A lysine on a helix of Stage V sporulation protein S sits in the middle of the site studied here, surrounded by loops from both chains of an antibody Fv. All the structures and binding effects below are model predictions, so experiments might show something different.

Target sequence: MEAINGDKQVLRCKSSTDANKLAGSIHSTYQSNPTKDLFLRVIGAGALNQATKAVIISNKFFAKKGIVLAMQPSFQDTEDKTTVIELKVLFIRN

Starting antibody: VH: QVQLQQSGPGLVKPSGTLSLTCAVSGASITSDAWWSWVRQSPGRGLEWIGGIYEDGSTFYSPSLKSRVTMSVDQPKNQFSLHLTSVTAADTAVYYCARDYEGFDYWGQGTLVTVSS VL: DIQLTQSPSSLSVSVGDRVTITCRASQAIYFYLAWYQQKPGKAPKLLLYAANTLQSGVPSRFSGSGSGTDFTLTISSLQPEDFATYYCQHDDFPSFFGGGTKVEIK

In silico complex, binder last:
């Protein structure tokens, strides 16, 4: 069995993003490959708020698995030299 | 000891609504579990209907979601199933279950017959 | 939708036999696979979750293996009380069950 390393999936989040739909995307991304790193990319306070809500909403899908979600934020620069925040979603087993 | 006790009518008329309630004892419904309904019939085997979380959030089977609603009553430590527009194909034994790392506790089952 | 195919659909076995039941998923479900035992007239009973984790109170003769799409339930030495139908389940949302495997003693 070959280990999968370094694959990164980015879900983009805007201030208009429906937090419930993004929570569904977090869950479905985990279901598709539990070992893939997942990042939420946000620009501005409104997008950050919706991404944070989505992570909160997602916890219910993972509670029955004994998993708690956390976020590890970082600054990232895009090719256009725009600085964005990415939130790495951490799936922590209890 | 966690126990799930089902109640509700076992006979429903075609086009009517199937309604069942599951009372939980020995654990709180607010325990980070999902509370699910499953049915079983000779023609379909075991079929997951859906689940509800303590905050009222639901996830329904894609094949049934247009006809299913679920609810939770936290003060009574109960959750319920409503399935509308029933036909003979909905005749089955219906189970409630707790979903926490598998369906670890099940109700006793209720045979519901849709009689024309 | 995920289809779970169990094989065999039934088998006849003797006390002491090693029994192997397979469950194949139509797409990857990784390790979110549970196994249940059901006796006539009773609700299913959880045996294993997360493919290979034994539920509390379940005898150690039951074991599970597999990940991804191919899963196996093994009973290392069949006992008379193990006559039952066994089901696999994709234990996530949405959830799906296999068609069952009937294990008959003798």
């Amino acid at each position: 069995m070959e280990a999968i390393n370094g694959d990164k999936q980015v879900l983009r989040c805007k201030s208009s993003t429906d937090a419930n739909k993004l929570a569904g995307s977090i869950h479905s991304t985990y279901q598709s490959n539990p070992t893939k790193d997942l990042f939420l990319r946000v620009i501005g306070a409104g997008a950050l708020n919706q991404a944070t809500k989505a992570v909160i909403i997602s916890n219910k899908f993972f509670a029955k698995k004994g998993i708690v979600l956390a976020m590890q934020p970082s600054f990232q620069d895009t090719e256009d030299k725009t600085t964005v925040i990415e939130l790495k979603v951490l799936f922590i087993r209890n | 000891q966690v126990q799930l006790q089902q109640s509700g009518p076992g006979l429903v008329k075609p086009s009517g609504t199937l309604s069942l309630t599951c009372a939980v004892s020995g654990a709180s419904i607010t325990s980070d579990a999902w509370w699910s309904w499953v049915r079983q019939s000779p023609g379909r085997g075991l079929e997951w209907i859906g689940g509800i979380y303590e905050d009222g959030s639901t996830f329904y089977s894609p094949s049934l979601k247009s006809r299913v609603t679920m609810s939770v009553d936290q003060p009574k430590n109960q959750f319920s199933l409503h399935l509308t527009s029933v036909t003979a194909a909905d005749t089955a034994v219906y189970y409630c279950a707790r979903d926490y790392e598998g369906f670890d506790y099940w109700g006793q089952g209720t045979l519901v017959t849709v009689s024309s | 939708d995920i289809q779970l195919t169990q094989s065999p659909s039934s088998l006849s076995v003797s006390v002491g036999d090693r029994v192997t039941i397979t469950c194949r998923a139509s797409q990857a479900i990784y390790f979110y696979l549970a196994w249940y035992q059901q006796k006539p007239g009773k609700a299913p009973k959880l045996l294993l979750y997360a493919a290979n984790t034994l539920q509390s109170g379940v005898p150690s003769r039951f074991s599970g293996s597999g990940s991804g799409t191919d899963f196996t339930l093994t009973i290392s030495s069949l006992q008379p009380e193990d006559f039952a139908t066994y089901y696999c389940q994709h234990d996530d949302f949405p959830s799906f069950f296999g068609g069952g495997t009937k294990v008959e003693i003798k």

Residues are numbered sequentially along each chain, not by an antibody scheme. The central lysine is target Lys64, with Lys60, Phe61 and Lys65 on the same helix and Tyr30 and Gln31 on another. Each variant is built on the parent sequence, the best design up to that point.

## Heavy-chain Asp99 and light-chain Phe93

In CDR-H3, Asp99 forms a salt bridge with target Lys64. In CDR-L3, Phe93 lies against target His27, Phe61 and Lys64, and its backbone hydrogen-bonds to Gln31. What happens with heavy-chain Asp99→Gln plus light-chain Phe93→Pro?

Result: The modelled interaction gets much weaker, with no reliable pose. Glutamine removes a charge and proline constrains the backbone, so either could be responsible.

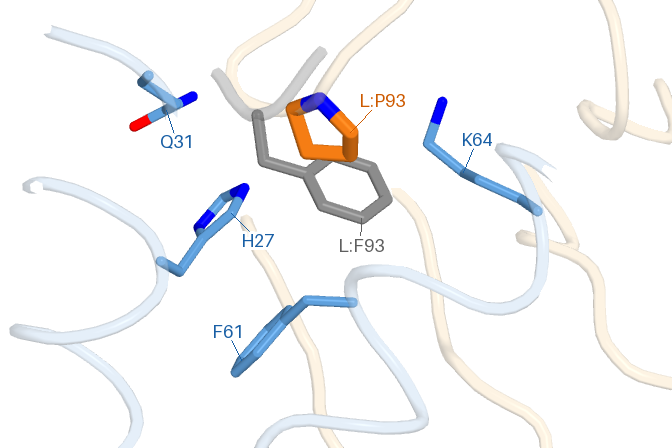
Light-chain Phe93→Pro, overlaid on the parent pose, with the old side chain gray, the new one orange and target His27, Gln31, Phe61 and Lys64 blue. Here and below, any dashes link polar atoms that lie close in one sampled model; the text counts only contacts that most of the models share.

## Heavy-chain Asp99

What if heavy-chain Asp99→Ser is the only edit, offering target Lys64 a small hydroxyl in place of the acid?

Result: A large predicted loss follows, and the antibody cannot be placed with confidence. The salt bridge probably helps anchor the complex.

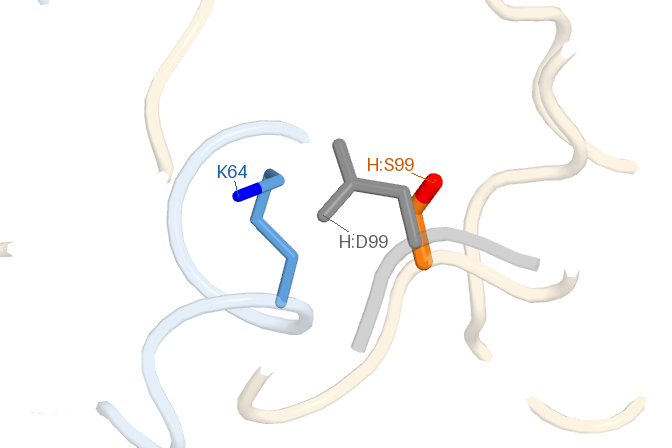
Heavy-chain Asp99→Ser beside target Lys64.

## Heavy-chain Tyr53

This CDR-H2 ring rests on target Lys60. How does the larger ring of heavy-chain Tyr53→Trp fare?

Result: The edit is computed to be unfavorable. Tryptophan touches target Lys60 and Ala63, but heavy-chain Asp32 leaves Ala63 and heavy-chain Tyr100 leaves Lys64. The extra bulk may displace its neighbors.

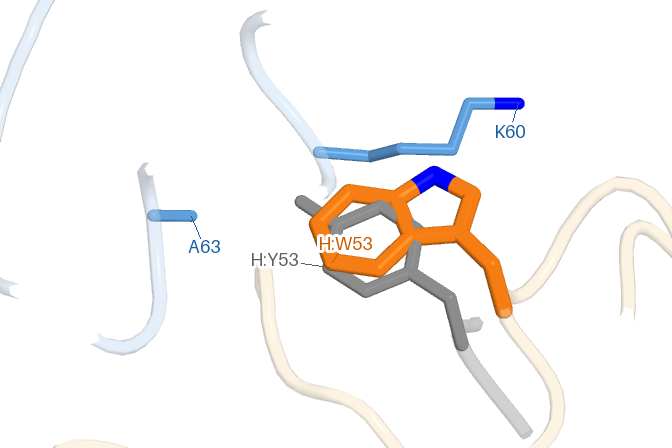
Heavy-chain Tyr53→Trp with target Lys60 and Ala63.

## Light-chain Tyr32

This CDR-L1 tyrosine hydrogen-bonds to target Tyr30 and lies against both that ring and Lys65. What does light-chain Tyr32→Arg do?

Result: It is predicted to be very damaging, and no dependable pose emerges. A positive charge near target Lys65 and Arg93 is plausibly repelled.

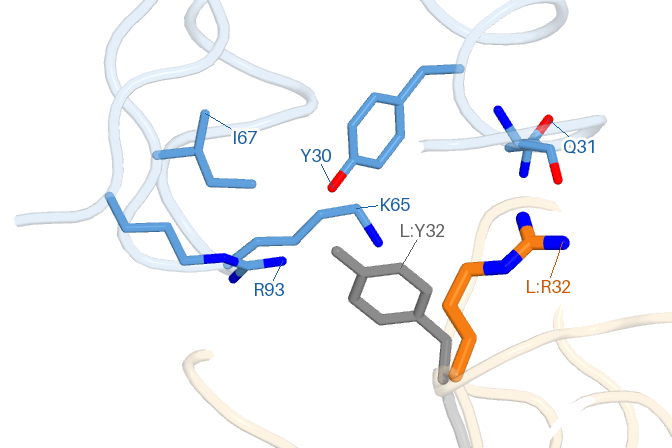
Light-chain Tyr32→Arg, overlaid on the parent pose, with target Tyr30, Gln31, Lys65, Ile67 and Arg93.

## Heavy-chain Asp99 and light-chain Tyr30

Heavy-chain Asp99→Glu lengthens the acid paired with target Lys64. Light-chain Tyr30→Phe, in CDR-L1, keeps the ring that lies along target Ser32, Asn33 and Pro34 but removes the hydroxyl bonded to the Ser32 backbone. What do these conservative edits do together?

Result: The pair is computed to be highly unfavorable, leaving the pose uncertain. The salt bridge may need aspartate's exact reach, though the missing hydroxyl could also matter.

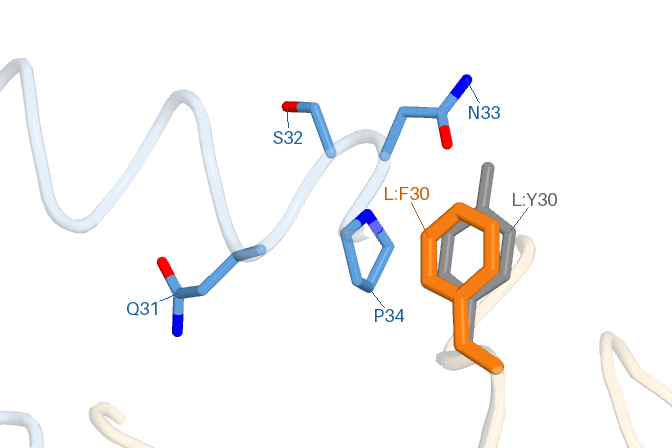
Light-chain Tyr30→Phe, overlaid on the parent pose, with target Gln31, Ser32, Asn33 and Pro34.

## Light-chain Tyr30

What if light-chain Tyr30→Gly takes the whole side chain away from target Ser32, Asn33 and Pro34?

Result: The predicted loss is large. Glycine only grazes target Gln31 and Pro34, and heavy-chain Asp32 loses touch with target Ala63. Lost packing and a more flexible loop are both likely causes.

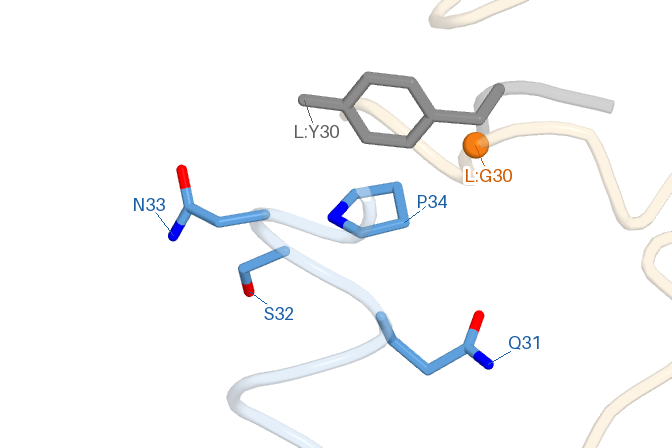
Light-chain Tyr30→Gly with target Gln31, Ser32, Asn33 and Pro34.

## A hydroxyl on light-chain Phe93

How does light-chain Phe93→Tyr, which adds a polar tip, affect the ring that meets target His27, Phe61 and Lys64?

Result: The modelled interaction is about the same, and the parent sequence stays. Tyrosine keeps the backbone bond to target Gln31 and the Lys64 contact, suggesting that packing against His27 and Phe61 is dispensable here.

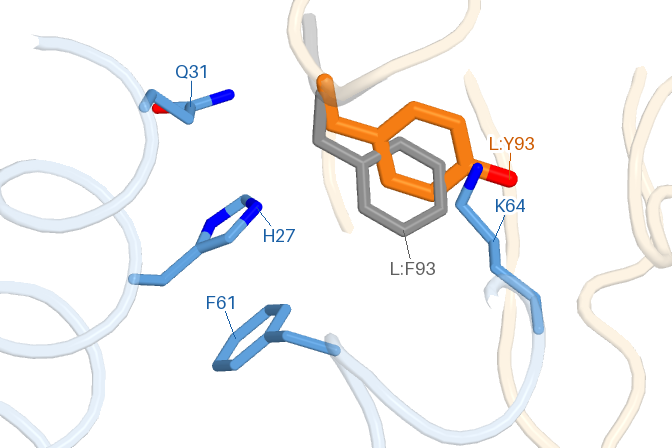
Light-chain Phe93→Tyr with target His27, Gln31, Phe61 and Lys64.

## Leucine for light-chain Phe93

And what if light-chain Phe93→Leu offers those same target residues a smaller, branched hydrocarbon?

Result: The modelled interaction gets stronger, and leucine enters the parent sequence. It keeps the Gln31 bond and Lys64 packing. Heavy-chain Tyr100 gains contact with target Ala63, while light-chain Asp92 loses its hydrogen bond to target His27. Tyrosine makes the same direct contacts without a gain, so leucine's smaller size may let the loops settle better.

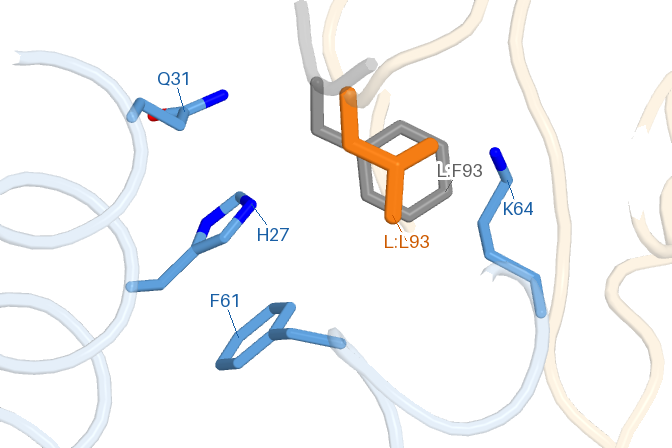
Light-chain Phe93→Leu with target His27, Gln31, Phe61 and Lys64.

## An acid for light-chain Tyr32

What follows when light-chain Tyr32→Asp replaces the ring touching target Tyr30 and Lys65 with a negative charge?

Result: The edit is predicted to be tolerated, with no gain, and is not kept. A salt bridge to target Lys65 appears to offset the lost ring contacts. Light-chain Asp92 also regains target His27, while heavy-chain Tyr100 leaves Ala63. The contrast with arginine suggests that the sign of the charge matters.

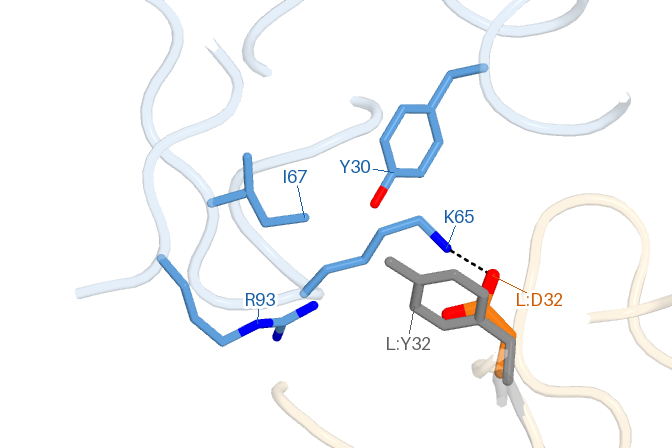
Light-chain Tyr32→Asp with target Tyr30, Lys65, Ile67 and Arg93.

## Heavy-chain Tyr100

In the parent sequence, this CDR-H3 ring covers target Ala63 and Lys64. What comes of removing its hydroxyl with heavy-chain Tyr100→Phe?

Result: Predicted binding hardly moves, and tyrosine stays. Phenylalanine keeps only the Lys64 contact, so the hydroxyl and the Ala63 contact seem to add little.

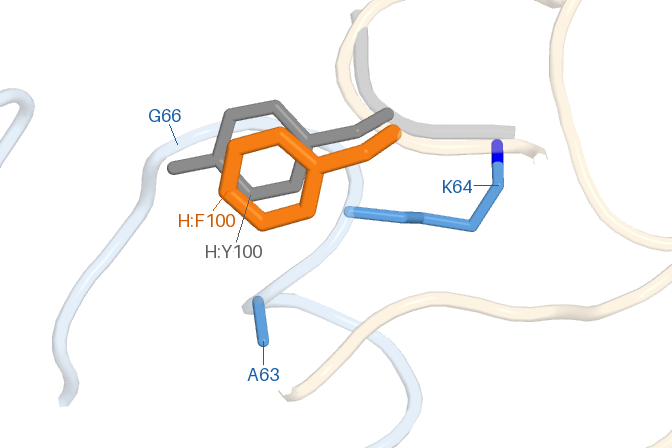
Heavy-chain Tyr100→Phe with target Ala63, Lys64 and Gly66.

## Heavy-chain Asp32 and Glu101

Asp32 in CDR-H1 touches target Ala63. Glu101 in CDR-H3 leans on target Lys65 and bonds to Lys64, backbone to backbone. How do heavy-chain Asp32→Phe and Glu101→His fare together?

Result: They bring a large predicted loss. Histidine keeps glutamate's contacts, while phenylalanine scarcely reaches target Ala63 and Val68. Heavy-chain Tyr100 shifts from target Ala63 and Lys64 to Gly66 and Asn94, and light-chain Tyr30 loses its bond to target Ser32. This rearrangement may be the cost, but neither edit can be singled out.

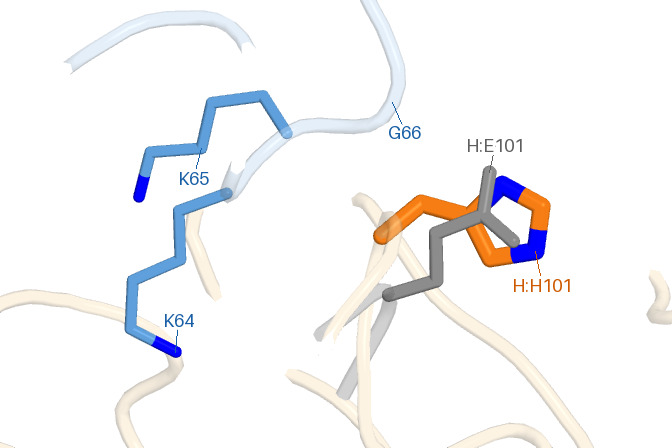
Heavy-chain Glu101→His with target Lys64, Lys65 and Gly66.

## Light-chain Asp92

This CDR-L3 acid hydrogen-bonds to target Gln31 and forms a salt bridge with Lys65. What is the effect of light-chain Asp92→His?

Result: The modelled interaction gets far weaker, without a trustworthy pose. Bulkier and mostly neutral, histidine probably cannot replace the charge pair.

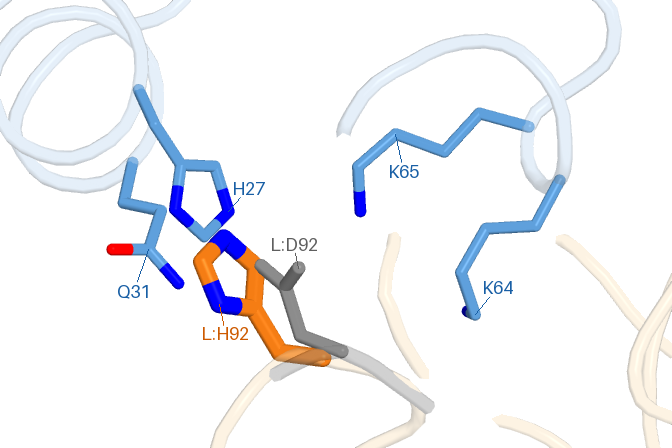
Light-chain Asp92→His, overlaid on the parent pose, with target His27, Gln31, Lys64 and Lys65.

## Heavy-chain Ser57 and Glu101

Ser57 in CDR-H2 hydrogen-bonds to target Lys60, while Glu101 meets target Lys65 and the Lys64 backbone. What happens with heavy-chain Ser57→Tyr plus Glu101→Arg?

Result: The pair is predicted to be advantageous, and both edits carry forward. Tyrosine lies against target Lys60 and Phe61, taking over the latter from heavy-chain Phe59. Arginine keeps the backbone bond, gives up Lys65 and hydrogen-bonds to the backbone of target Asn94. Its long reach may explain how a positive charge fits here, though this variant does not separate the two edits.

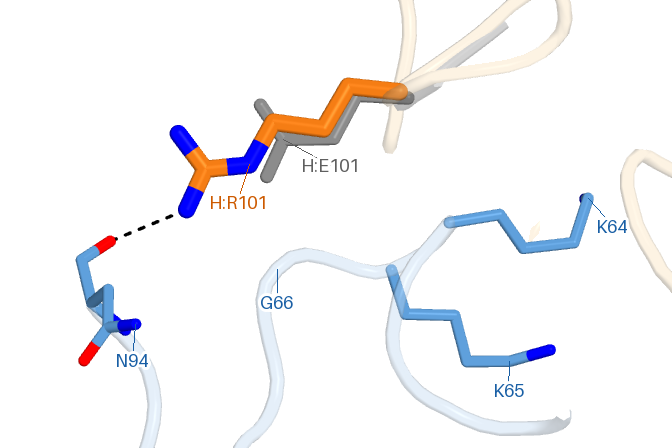
Heavy-chain Glu101→Arg with target Lys64, Lys65, Gly66 and Asn94.

## Heavy-chain Tyr57

What if heavy-chain Tyr57→Gly now removes the new ring from target Lys60 and Phe61?

Result: The edit is computed to be roughly neutral, so tyrosine remains. Glycine only brushes Lys60, and heavy-chain Phe59 returns to target Phe61, perhaps compensating. This hints that heavy-chain Arg101 supplies more of the preceding gain.

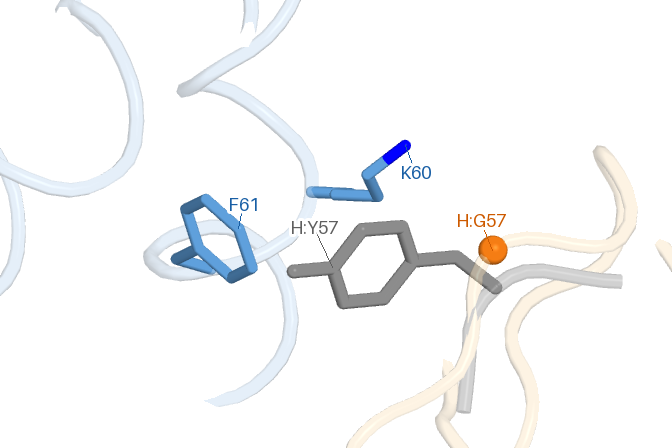
Heavy-chain Tyr57→Gly with target Lys60 and Phe61.

## Light-chain Phe31

This CDR-L1 residue makes only glancing contact with target Arg93. Does light-chain Phe31→Ile change anything?

Result: There is a predicted gain, and isoleucine joins the parent sequence, although it has no steady contact with the target. Neighboring light-chain Tyr30 picks up target Thr35 and loses its bond to Ser32. The contacts do not clearly explain the gain, which may come from a change in loop shape.

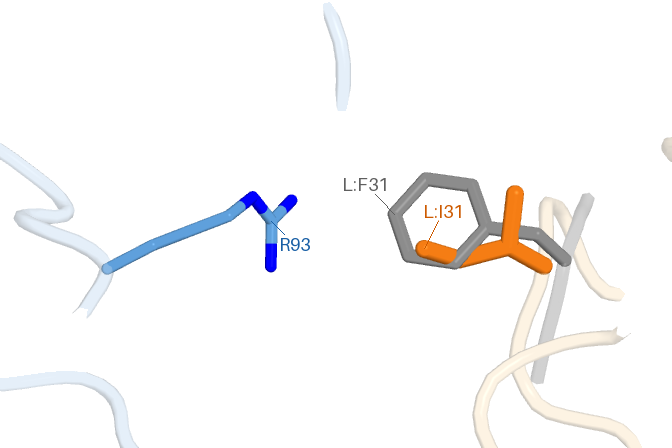
Light-chain Phe31→Ile near target Arg93.

## Heavy-chain Trp34 and light-chain Leu93

Trp34 in CDR-H1 spans target Lys60, Phe61 and Lys64 and hydrogen-bonds to the Lys60 backbone. Light-chain Leu93 meets target Gln31 and Lys64. How do the polar replacements heavy-chain Trp34→Asp and light-chain Leu93→Asn fare?

Result: Together they are predicted to be severely damaging, and the pose is unresolved. Both remove nonpolar surface around target Lys64, a likely cause, but their shares are unknown.

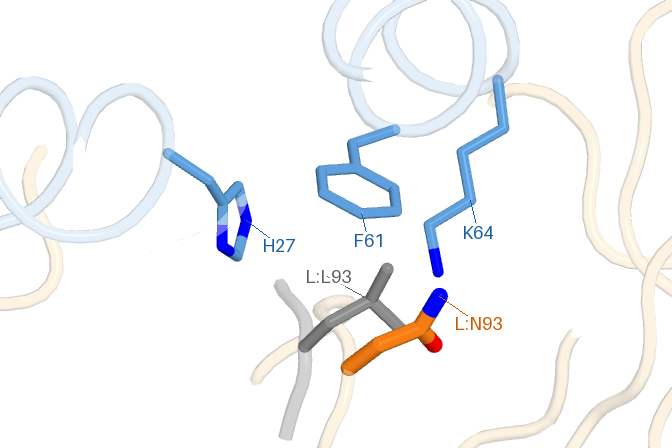
Light-chain Leu93→Asn with target His27, Phe61 and Lys64.

## Light-chain Tyr32 and Asp91

Tyr32 now hydrogen-bonds to target Arg93 as well as target Tyr30. Asp91 in CDR-L3 holds target Lys64 through a salt bridge and a backbone hydrogen bond. What do light-chain Tyr32→Lys and Asp91→Ala do?

Result: The variant is computed to be strongly unfavorable, and it adopts a different pose. Lysine bonds to the backbone of target Phe91, while alanine has no lasting contact. Adding a positive charge and removing an acid could each spoil the match with this basic surface.

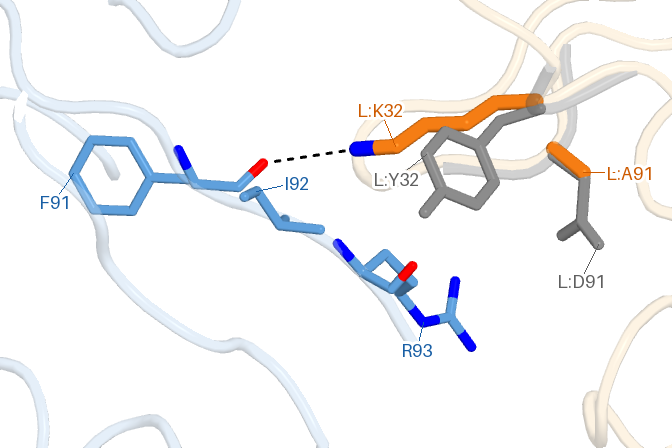
Light-chain Tyr32→Lys and Asp91→Ala, with the parent overlaid on the new pose, beside target Phe91, Ile92 and Arg93.

## Heavy-chain Arg101 and light-chain Asp92

Arg101 bonds to the backbones of target Lys64 and Asn94, and Asp92 engages target Gln31 and Lys65. What follows from heavy-chain Arg101→Lys with light-chain Asp92→Gln?

Result: The modelled interaction gets weaker, and neither edit is kept. Lysine retains the Lys64 bond but misses Asn94. Glutamine leaves Gln31 and trades the Lys65 salt bridge for a hydrogen bond. Either loss might outweigh the new contacts, which include heavy-chain Tyr57 reaching target Asn20 and Ile57.

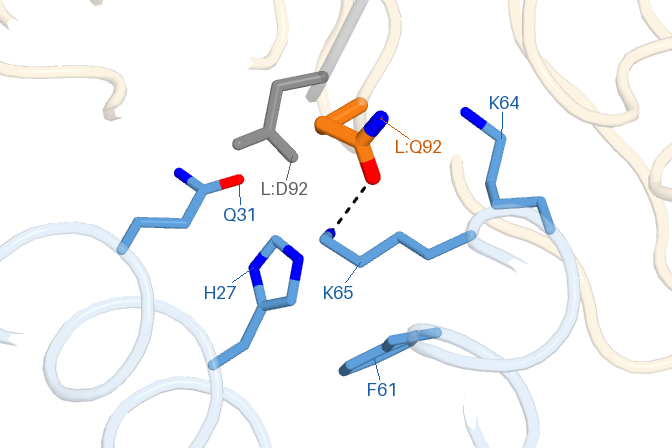
Light-chain Asp92→Gln with target His27, Gln31, Phe61, Lys64 and Lys65.

## What the predictions favor

The best design combines heavy-chain Ser57→Tyr and Glu101→Arg with light-chain Phe31→Ile and Phe93→Leu. It has a confidently modelled interface and a large predicted gain over the start.

Final antibody: VH: QVQLQQSGPGLVKPSGTLSLTCAVSGASITSDAWWSWVRQSPGRGLEWIGGIYEDGYTFYSPSLKSRVTMSVDQPKNQFSLHLTSVTAADTAVYYCARDYRGFDYWGQGTLVTVSS VL: DIQLTQSPSSLSVSVGDRVTITCRASQAIYIYLAWYQQKPGKAPKLLLYAANTLQSGVPSRFSGSGSGTDFTLTISSLQPEDFATYYCQHDDLPSFFGGGTKVEIK

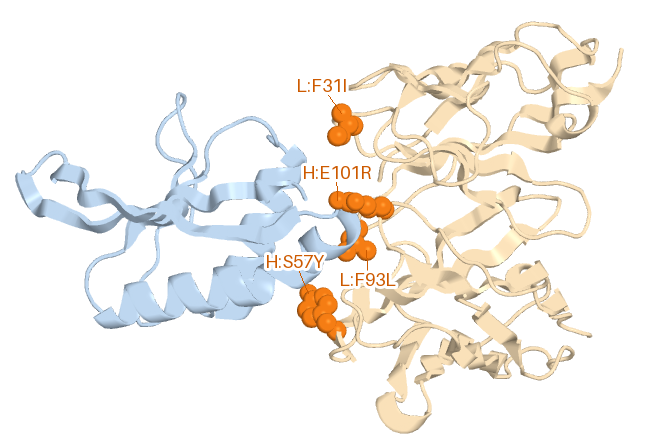
The final complex, with the target pale blue, the antibody pale orange and side chains that differ from the start as orange spheres.

The predictions favor pairing the target's lysines with short acids: heavy-chain Asp99 and light-chain Asp91 for Lys64, and light-chain Asp92 for Lys65. Single edits support Asp99 and Asp92 most directly. Heavy-chain Asp55 pairs with target Lys60 but is untested.

Around those charges, the favored side chains are largely nonpolar: heavy-chain Trp34 and Tyr53 along the helix, a compact leucine at light-chain 93, and light-chain Tyr30 against the target loop at Pro34. Light-chain 32 accepts tyrosine or aspartate, and light-chain 31 does better with isoleucine than phenylalanine. Arginine appears to suit heavy-chain 101, where it reaches target Asn94. Heavy-chain 57 can do without its ring, and heavy-chain 100 without its hydroxyl.

The predictions argue against neutralizing the anchoring aspartates, placing a positive charge at light-chain 32, enlarging heavy-chain Tyr53, or stripping the nonpolar cover from target Lys64 and the Pro34 loop.